Mutating a minibinder against a DinB superfamily protein

The target, a DinB superfamily protein from Sphingobacteriaceae: MKDQHNTYIFRHIRTAILAFTEALTLKQLNEIPTGFNNNIIWNLGHLVATDQRILYIRSGLQPPVSSEFIGKYQKGTKPEFLIEEKEAIEIKRLLLWSVDRLEEDYNNKIFVNYEEWTTPYGNTISTFEEALAFLPFHEGLHRGAIIALKRHL

The starting binder, 86 residues long: MSFFEASYKGLTGFIYEDDDKYIVYLLLSKDGDPEKPISLQRAEYSKEEYEILKKAFKYLKENEEKFKGIPSDNLKEAVEIIKKLQ

The two are predicted to dock like this:
């Protein structure tokens, strides 16, 4: 379905990030290189946690991703323990599943209200559509972080 | 819940299980470079189709010499041909 331009972009960005990291070992996914404060696997989880907060929680909805997961990877967190293989696999699954679930939920018109918030850049996000339009920028920011991390593995 | 990922020469598959079906993302990239995407396809496969796709990636890797010189953008056709052999 091509009438949801932003979901189309998310699918492309997420599959590119997954392809870029596909050959990395669990040890590499967990590595925090000198000069960095996080790792590749945290950035992958953070992408999921952020869309759940910005799209679902700000819409007054219960996110389909667990609050435990969101709390672990949301803004302001960092890797505190090594992530085991089972969790790394789940993060990768959620990267695609969450976009597919978002498309379903959007088509079912569940996003009717939005609690506005101000980004770290000073602009206000007042509607679900503005939030959805903001997320490709956030995806790109963390893709850049993943590229930088990978160069130091 | 399961997640499968595999690649061969710029054809990359990402597959997750959703109830009784498998959501399959197939990314084709130029020169095996994930930053040079050619196409992305998403499909819903049965378990039987998923097992065929896993065998297809294994077959491509085990028969690499047969596909030497084939441009990477043609590999998804090879996967489809292999699916029909089952």
């Amino acid at each position: 379905m091509k009438d949801q331009h932003n979901t189309y972009i998310f699918r492309h960005i997420r599959t590119a990030i997954l392809a870029f990291t596909e050959a990395l070992t669990l040890k590499q996914l967990n590595e925090i290189p000198t000069g960095f404060n996080n790792n590749i696997i945290w950035n992958l989880g953070h992408l999921v946690a952020t869309d759940q907060r910005i799209l679902y929680i700000r819409s007054g909805l219960q996110p389909p991703v667990s609050s435990e997961f969101i709390g672990k990877y949301q803004k302001g967190t960092k890797p505190e323990f090594l992530i085991e293989e089972k969790e790394a696999i789940e993060i990768k699954r959620l990267l695609l599943w969450s976009v597919d679930r978002l498309e379903e939920d959007y088509n079912n018109k569940i996003f009717v209200n939005y609690e506005e918030w101000t980004t770290p850049y000073g602009n206000t996000i007042s509607t679900f559509e503005e939030a959805l339009a903001f997320l490709p920028f956030h995806e790109g920011l963390h893709r850049g972080a993943i590229i930088a991390l990978k160069r130091h593995l | 819940m399961s997640f499968f990922e595999a690649s061969y020469k710029g054809l990359t598959g990402f597959i997750y299980e959703d109830d009784d079906k498998y959501i399959v993302y197939l990314l084709l990239s130029k020169d095996g470079d994930p930053e040079k995407p050619i196409s992305l396809q998403r499909a819903e496969y049965s378990k039987e189709e998923y097992e065929i796709l896993k065998k297809a990636f294994k077959y491509l890797k085990e028969n690499e010499e047969k596909f030497k010189g084939i441009p990477s953008d043609n590999l998804k056709e090879a996967v489809e041909i292999i699916k029909k052999l089952q």

The binder lays four strands and nearby loops against target helices. The site includes nonpolar Leu18, Ala19, Phe20, Leu96 and Trp97, along with charged Arg11, Glu22, Lys92 and Asp100. All structures and effects described here are computed, and none has been confirmed by experiment. Each round mutates the current lead, initially the starting binder, and only predicted improvements are carried forward.

Round 1. S7T/D18Y changes binder Ser7, which hydrogen-bonds to target Glu22, and Asp18, which grazes target Trp97. The variant is predicted to bind better and becomes the current lead. Thr7 keeps the bond, while Tyr18 packs against target Trp97, Asp100 and Arg101 and hydrogen-bonds to Glu104. The ring probably helps by covering surface that aspartate cannot reach.

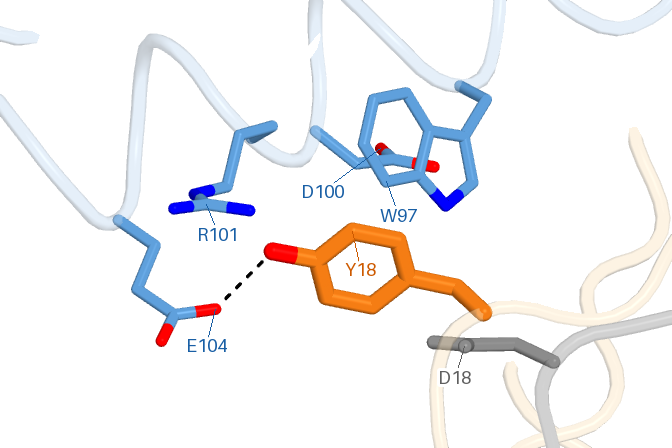
D18Y beside target Trp97, Asp100, Arg101 and Glu104, with the old side chain gray, the new one orange and the target blue. These views use one predicted model apiece and draw its polar contacts as dashes; the text counts only contacts that most of the models share.

Round 2. A6R/Y25F/E35A replaces Ala6, barely touching target Glu22; Tyr25, which hydrogen-bonds to target Arg11 and lies against Thr15 and Leu96; and Glu35, resting on target Phe20. With these mutations, predicted binding is worse. The binder docks differently, with Phe25 on target Pro136 and Phe137. Tyrosine's hydroxyl may help fix the original orientation.

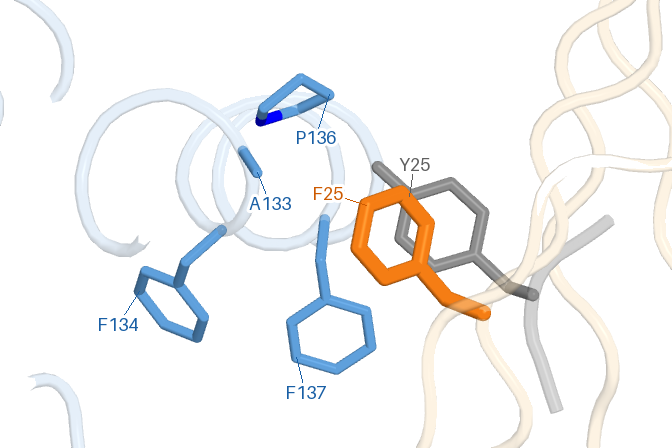
Y25F near target Pro136 and Phe137, with the lead overlaid on the variant's pose.

Round 3. E5Q/I15L alters Glu5, which lies against target Glu22 and forms a salt bridge with Lys92, and Ile15, which has no steady contact. The pair raises predicted potency and is carried forward. Gln5 hydrogen-bonds to target Glu22 and the backbone of Leu18, while Leu15 stays uninvolved. A neutral amide plausibly suits Glu22 better than a second acid does.

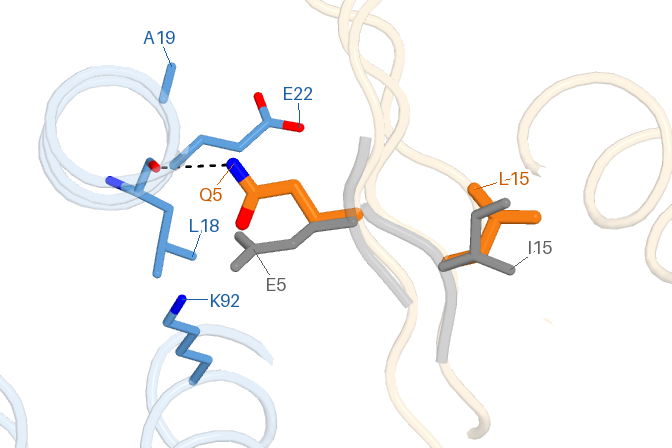
E5Q/I15L with target Leu18, Ala19, Glu22 and Lys92.

Round 4. Q5G/E17Y/I23H removes that amide and changes Glu17 and Ile23, which only brush the target. This binder should bind far less avidly than the current lead, by prediction. Gly5 hardly reaches target Glu22, and neither other substitution adds a steady contact. Losing the glutamine's bonds likely contributes, and glycine may loosen the strand.

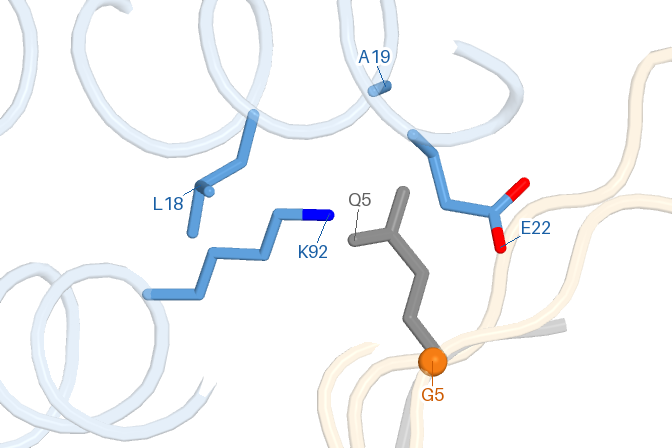
Q5G with target Leu18, Ala19, Glu22 and Lys92.

Round 5. A6Q/Y25F revisits marginal Ala6 and the tyrosine bonded to target Arg11. The modelled complex weakens. Gln6 finds no steady partner, and Phe25 again lies on target Pro136 and Phe137. The repetition points to the missing hydroxyl, although Ala6 changes both times.

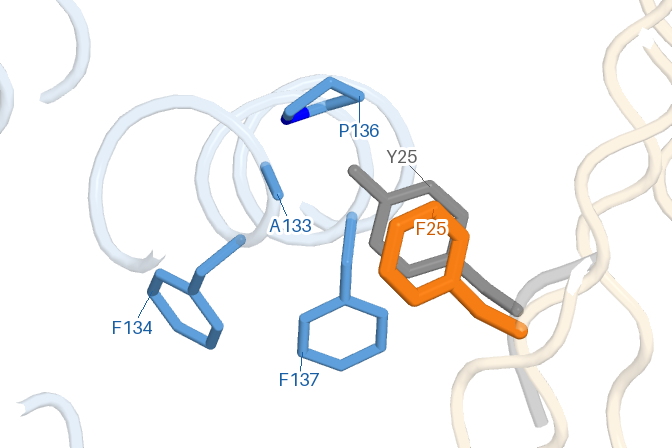
Y25F near target Pro136 and Phe137, with the lead overlaid on the variant's pose.

Round 6. A6I/Y16K/L40I changes Ala6, Tyr16 and Leu40. Tyr16 covers target Leu96 and Trp97 and hydrogen-bonds to Asp100; Leu40 sits against target Arg11, His12 and Thr15. The variant is predicted to bind far worse. No reliable pose emerges, so the cause is uncertain, though lysine seems a poor substitute for a ring on nonpolar surface.

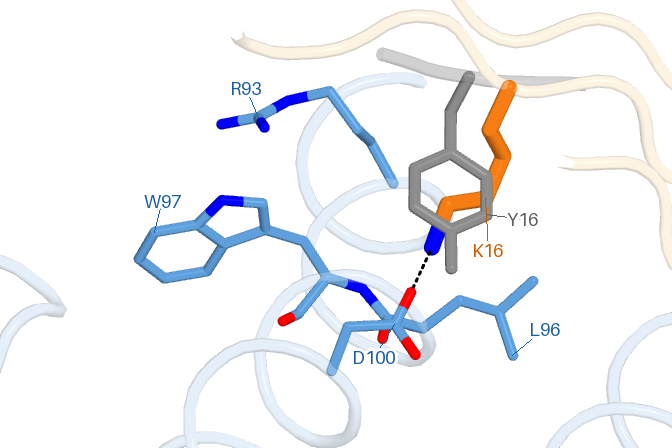
Y16K with target Arg93, Leu96, Trp97 and Asp100.

Round 7. F14I/Y18R replaces Phe14, nestled against target Thr15, Leu18 and Leu96, and Tyr18, which spans target Trp97 to Glu104. If both are made, the binder is expected to bind worse. Ile14 keeps the same neighbors. Arg18 forms a salt bridge with target Glu104 but lies near Arg101, so repulsion may offset the attraction.

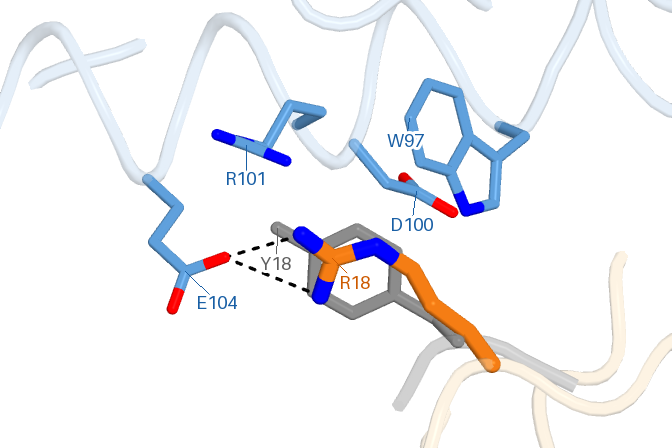
Y18R with target Trp97, Asp100, Arg101 and Glu104.

Round 8. Y25D/P34I/L40A alters Tyr25 and Leu40, both against target Arg11 and Thr15, and Pro34, on target Ala19 and Phe20. These mutations leave the binder far less potent in the prediction. It has no dependable placement, perhaps because shortening two side chains strips the packing from one patch.

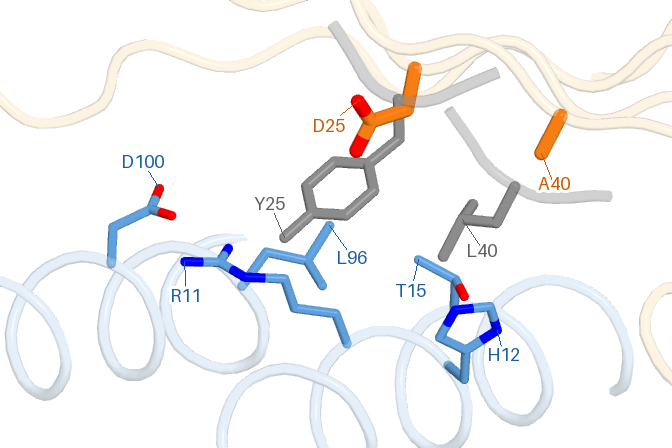
Y25D/L40A overlaid on the lead's pose, with target Arg11, His12, Thr15 and Leu96.

Round 9. T7S/Y16R changes Thr7, hydrogen-bonded to target Glu22, and Tyr16, on target Leu96, Trp97 and Asp100. The variant is expected to bind far less avidly than the current lead. Ser7 preserves the bonds. Arg16 forms a salt bridge with target Asp100 but loses Trp97, suggesting that charge pairing cannot replace aromatic packing here.

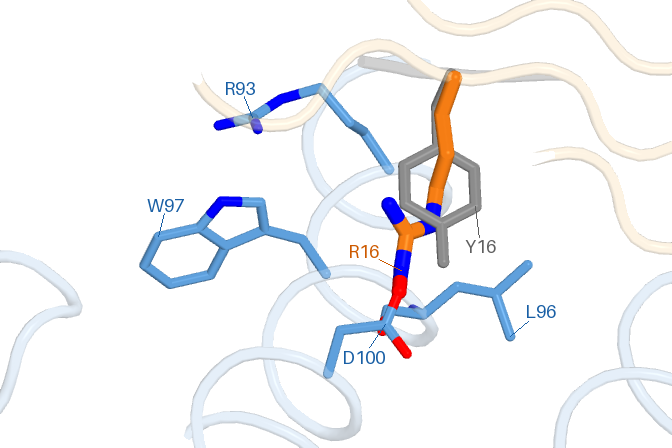
Y16R with target Arg93, Leu96, Trp97 and Asp100.

Round 10. F14R/D19S replaces Phe14, between target Leu18 and Leu96, and Asp19, near the like-charged target Glu104. The computed complex weakens greatly. The binder cannot be placed with confidence; burying arginine among leucines probably costs more than relieving the repulsion gains.

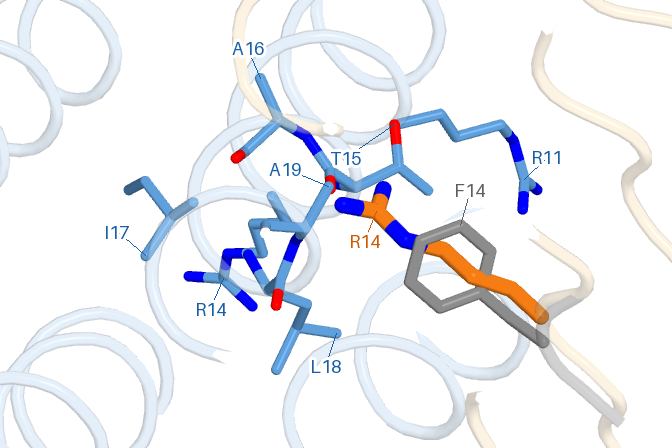
F14R overlaid on the lead's pose, with target Thr15, Leu18 and Ala19.

Round 11. F3V/L40D changes Phe3, lying on target Lys92 and Arg93, and Leu40, on target Arg11, His12 and Thr15. The variant is predicted to bind far worse. Val3 trades target Lys92 for Ile89, and Asp40 retains only target His12. Both side chains shrink, so lost packing at either could be responsible.

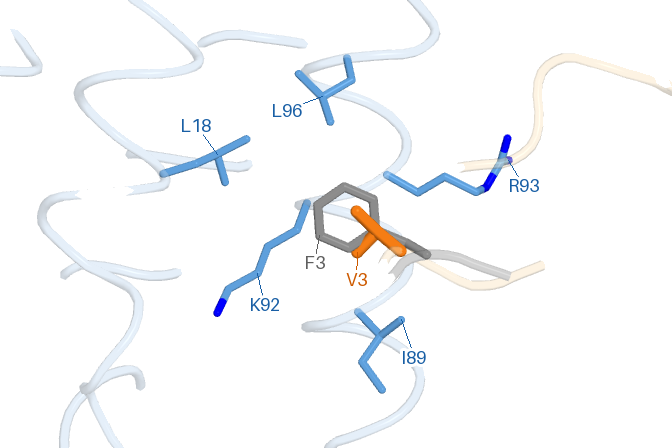
F3V with target Ile89, Lys92 and Arg93.

Round 12. F14N/Y18R/E35M alters Phe14 in the leucine patch, Tyr18 on target Trp97 and Glu35 on target Phe20. With all three, expected binding is worse. Asn14 loses target Thr15, Arg18 again lies between target Arg101 and Glu104, and Met35 adds target Ile147. That addition apparently cannot compensate for two lost rings.

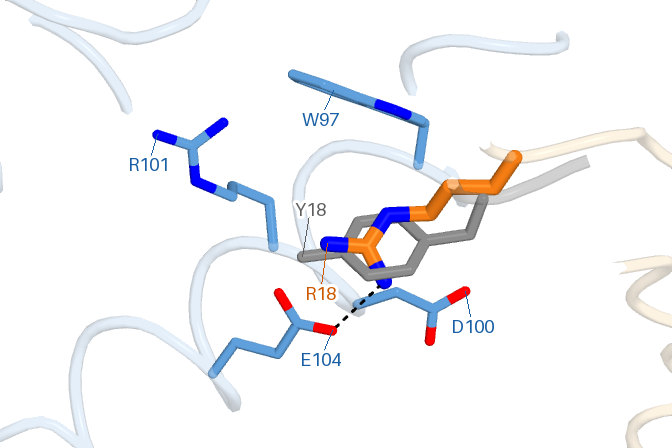
Y18R with target Trp97, Asp100, Arg101 and Glu104.

Round 13. S2A/Q5S/R42Q changes Ser2, grazing target Arg93; Gln5, bonded to target Leu18 and Glu22; and Arg42, salt-bridged to target Asp100 beside Arg11. The set lowers predicted potency. Ser5 keeps Glu22 but loses Leu18, and Gln42 offers Asp100 only a hydrogen bond. Either change could explain the decline.

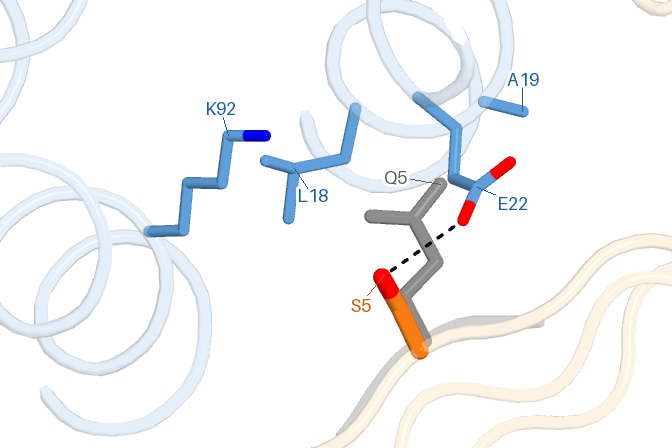
Q5S with target Leu18, Ala19, Glu22 and Lys92.

Round 14. F14Y/Y25R/E35K alters Phe14 and Tyr25, both touching target Thr15 and Leu96, and Glu35, on target Phe20. The modelled binder binds far less avidly than the current lead. Tyr14 gains a bond to target Thr15's backbone, and Lys35 stays on Phe20. Arg25 pairs with target Asp100 but abandons Thr15 and Leu96 and sits near positive Arg11, probably a poor exchange.

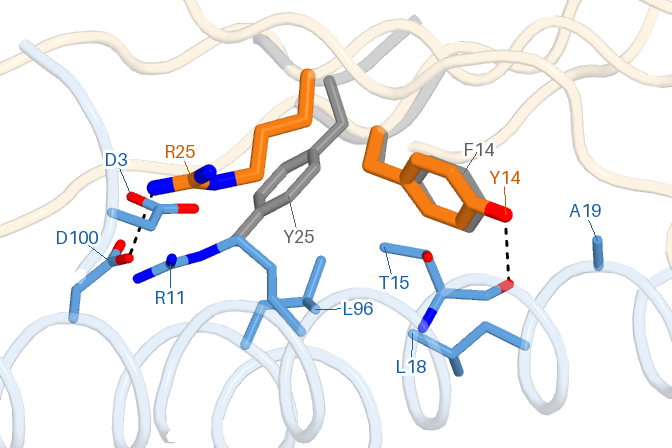
F14Y/Y25R with target Arg11, Thr15, Leu96 and Asp100.

Round 15. K9R/P34L/E35H changes three loop residues: Lys9, without steady contact; Pro34, on target Ala19 and Phe20; and Glu35, on Phe20. The predicted complex strengthens, and this variant becomes the current lead. The three positions keep the same contacts, while binder Phe14 gains target Ala19. Leucine and histidine may fit this nonpolar patch more snugly, but the contacts do not settle it.

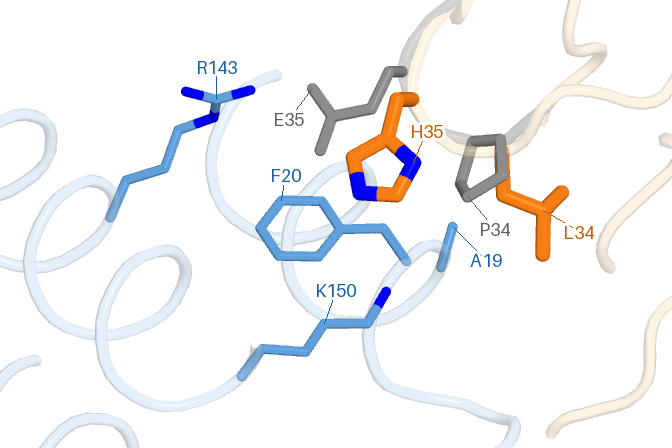
P34L/E35H with target Ala19, Phe20, Arg143 and Lys150.

Round 16. T12I/Y18D/L40Y replaces Thr12, skimming target Ala19 and Glu22; Tyr18, spanning target Trp97 to Glu104; and Leu40, on target Arg11, His12 and Thr15. The variant is predicted to bind far worse. Ile12 makes no steady contact, Asp18 holds only Trp97, and Tyr40 loses Thr15. Reduced coverage is the likely cause, consistent with round 1.

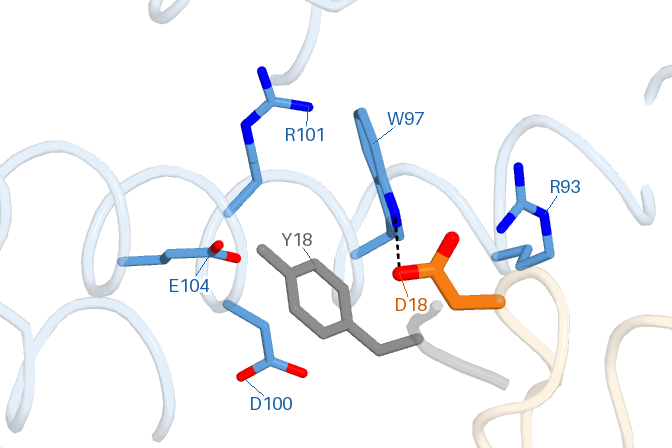
Y18D with target Trp97, Asp100, Arg101 and Glu104.

Round 17. Y25L/L40F changes the pair sharing target Arg11 and Thr15. If both are made, computed binding is far worse. The binder shifts, and neither new side chain holds a steady contact. Hydrophobicity alone seems insufficient; shape and hydrogen bonding probably matter too.

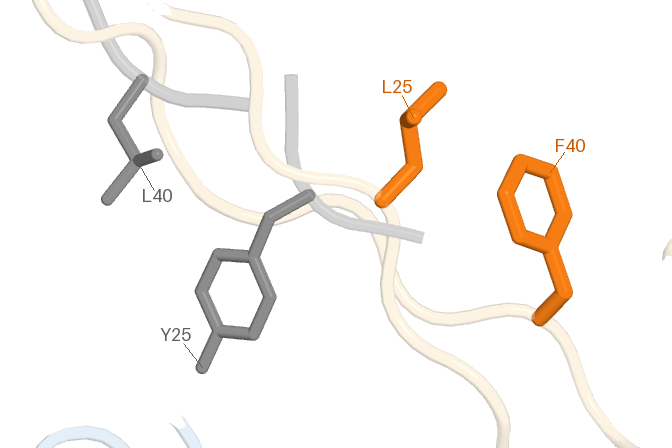
Y25L/L40F with the lead overlaid on the variant's pose and no target residue near enough to draw.

Round 18. Q5E/Q41K alters Gln5, bonded to target Leu18 and Glu22, and Gln41, which has no steady contact. The pair makes the binder far less potent in the prediction. It adopts another pose, with Glu5 grazing target Gly140, Arg143 and Gly144. Repulsion from target Glu22 may contribute, although earlier binders with Glu5 do occupy the original site.

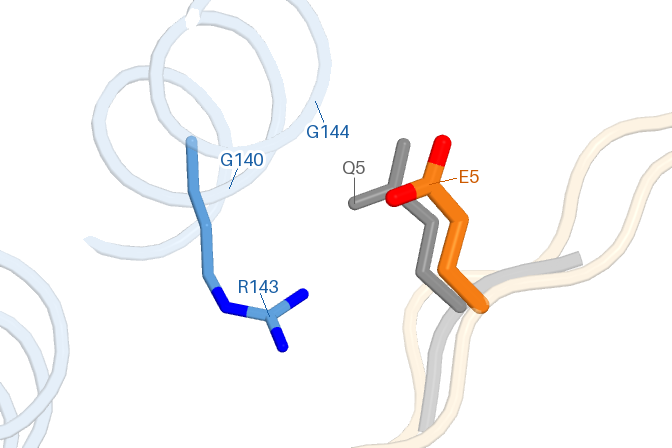
Q5E near target Gly140, Arg143 and Gly144, with the lead overlaid on the variant's pose.

The best design is that of round 15, carrying E5Q/S7T/K9R/I15L/D18Y/P34L/E35H. It is predicted to bind far better than the starting binder, through a confidently modelled interface.

Its sequence: MSFFQATYRGLTGFLYEYDDKYIVYLLLSKDGDLHKPISLQRAEYSKEEYEILKKAFKYLKENEEKFKGIPSDNLKEAVEIIKKLQ

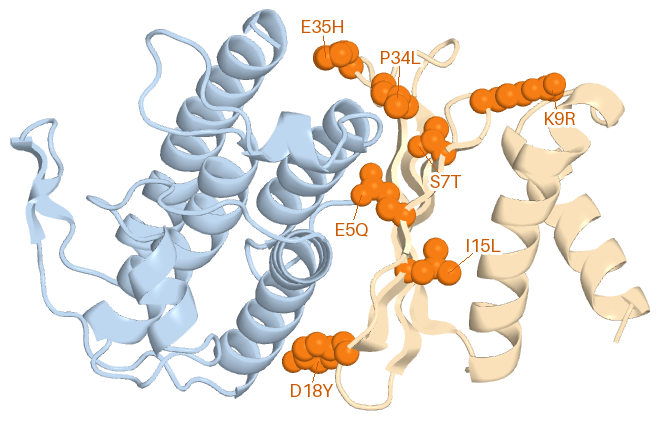
The final complex, with the target pale blue, the binder pale orange and the side chains that differ from the start as orange spheres.

Because mutations arrive in groups, preferences at single positions remain inferences. The predictions favor an aromatic binder face: Phe14 against target Leu18 and Leu96, Tyr16 on Trp97 and Asp100, Tyr18 reaching Glu104, and Tyr25 bonded to Arg11. Target Glu22 suits neutral hydrogen-bonding partners, Gln5 and Thr7. Binder Leu40 fits target Arg11, His12 and Thr15; Leu34 and His35 cover target Phe20; Phe3 rests on target Lys92 and Arg93; and Arg42 pairs with target Asp100. The predictions disfavor an acid or a short side chain at binder position 5, reshaping Leu40, removing the Tyr25 hydroxyl, and exchanging the central rings for charged residues, even when a salt bridge results.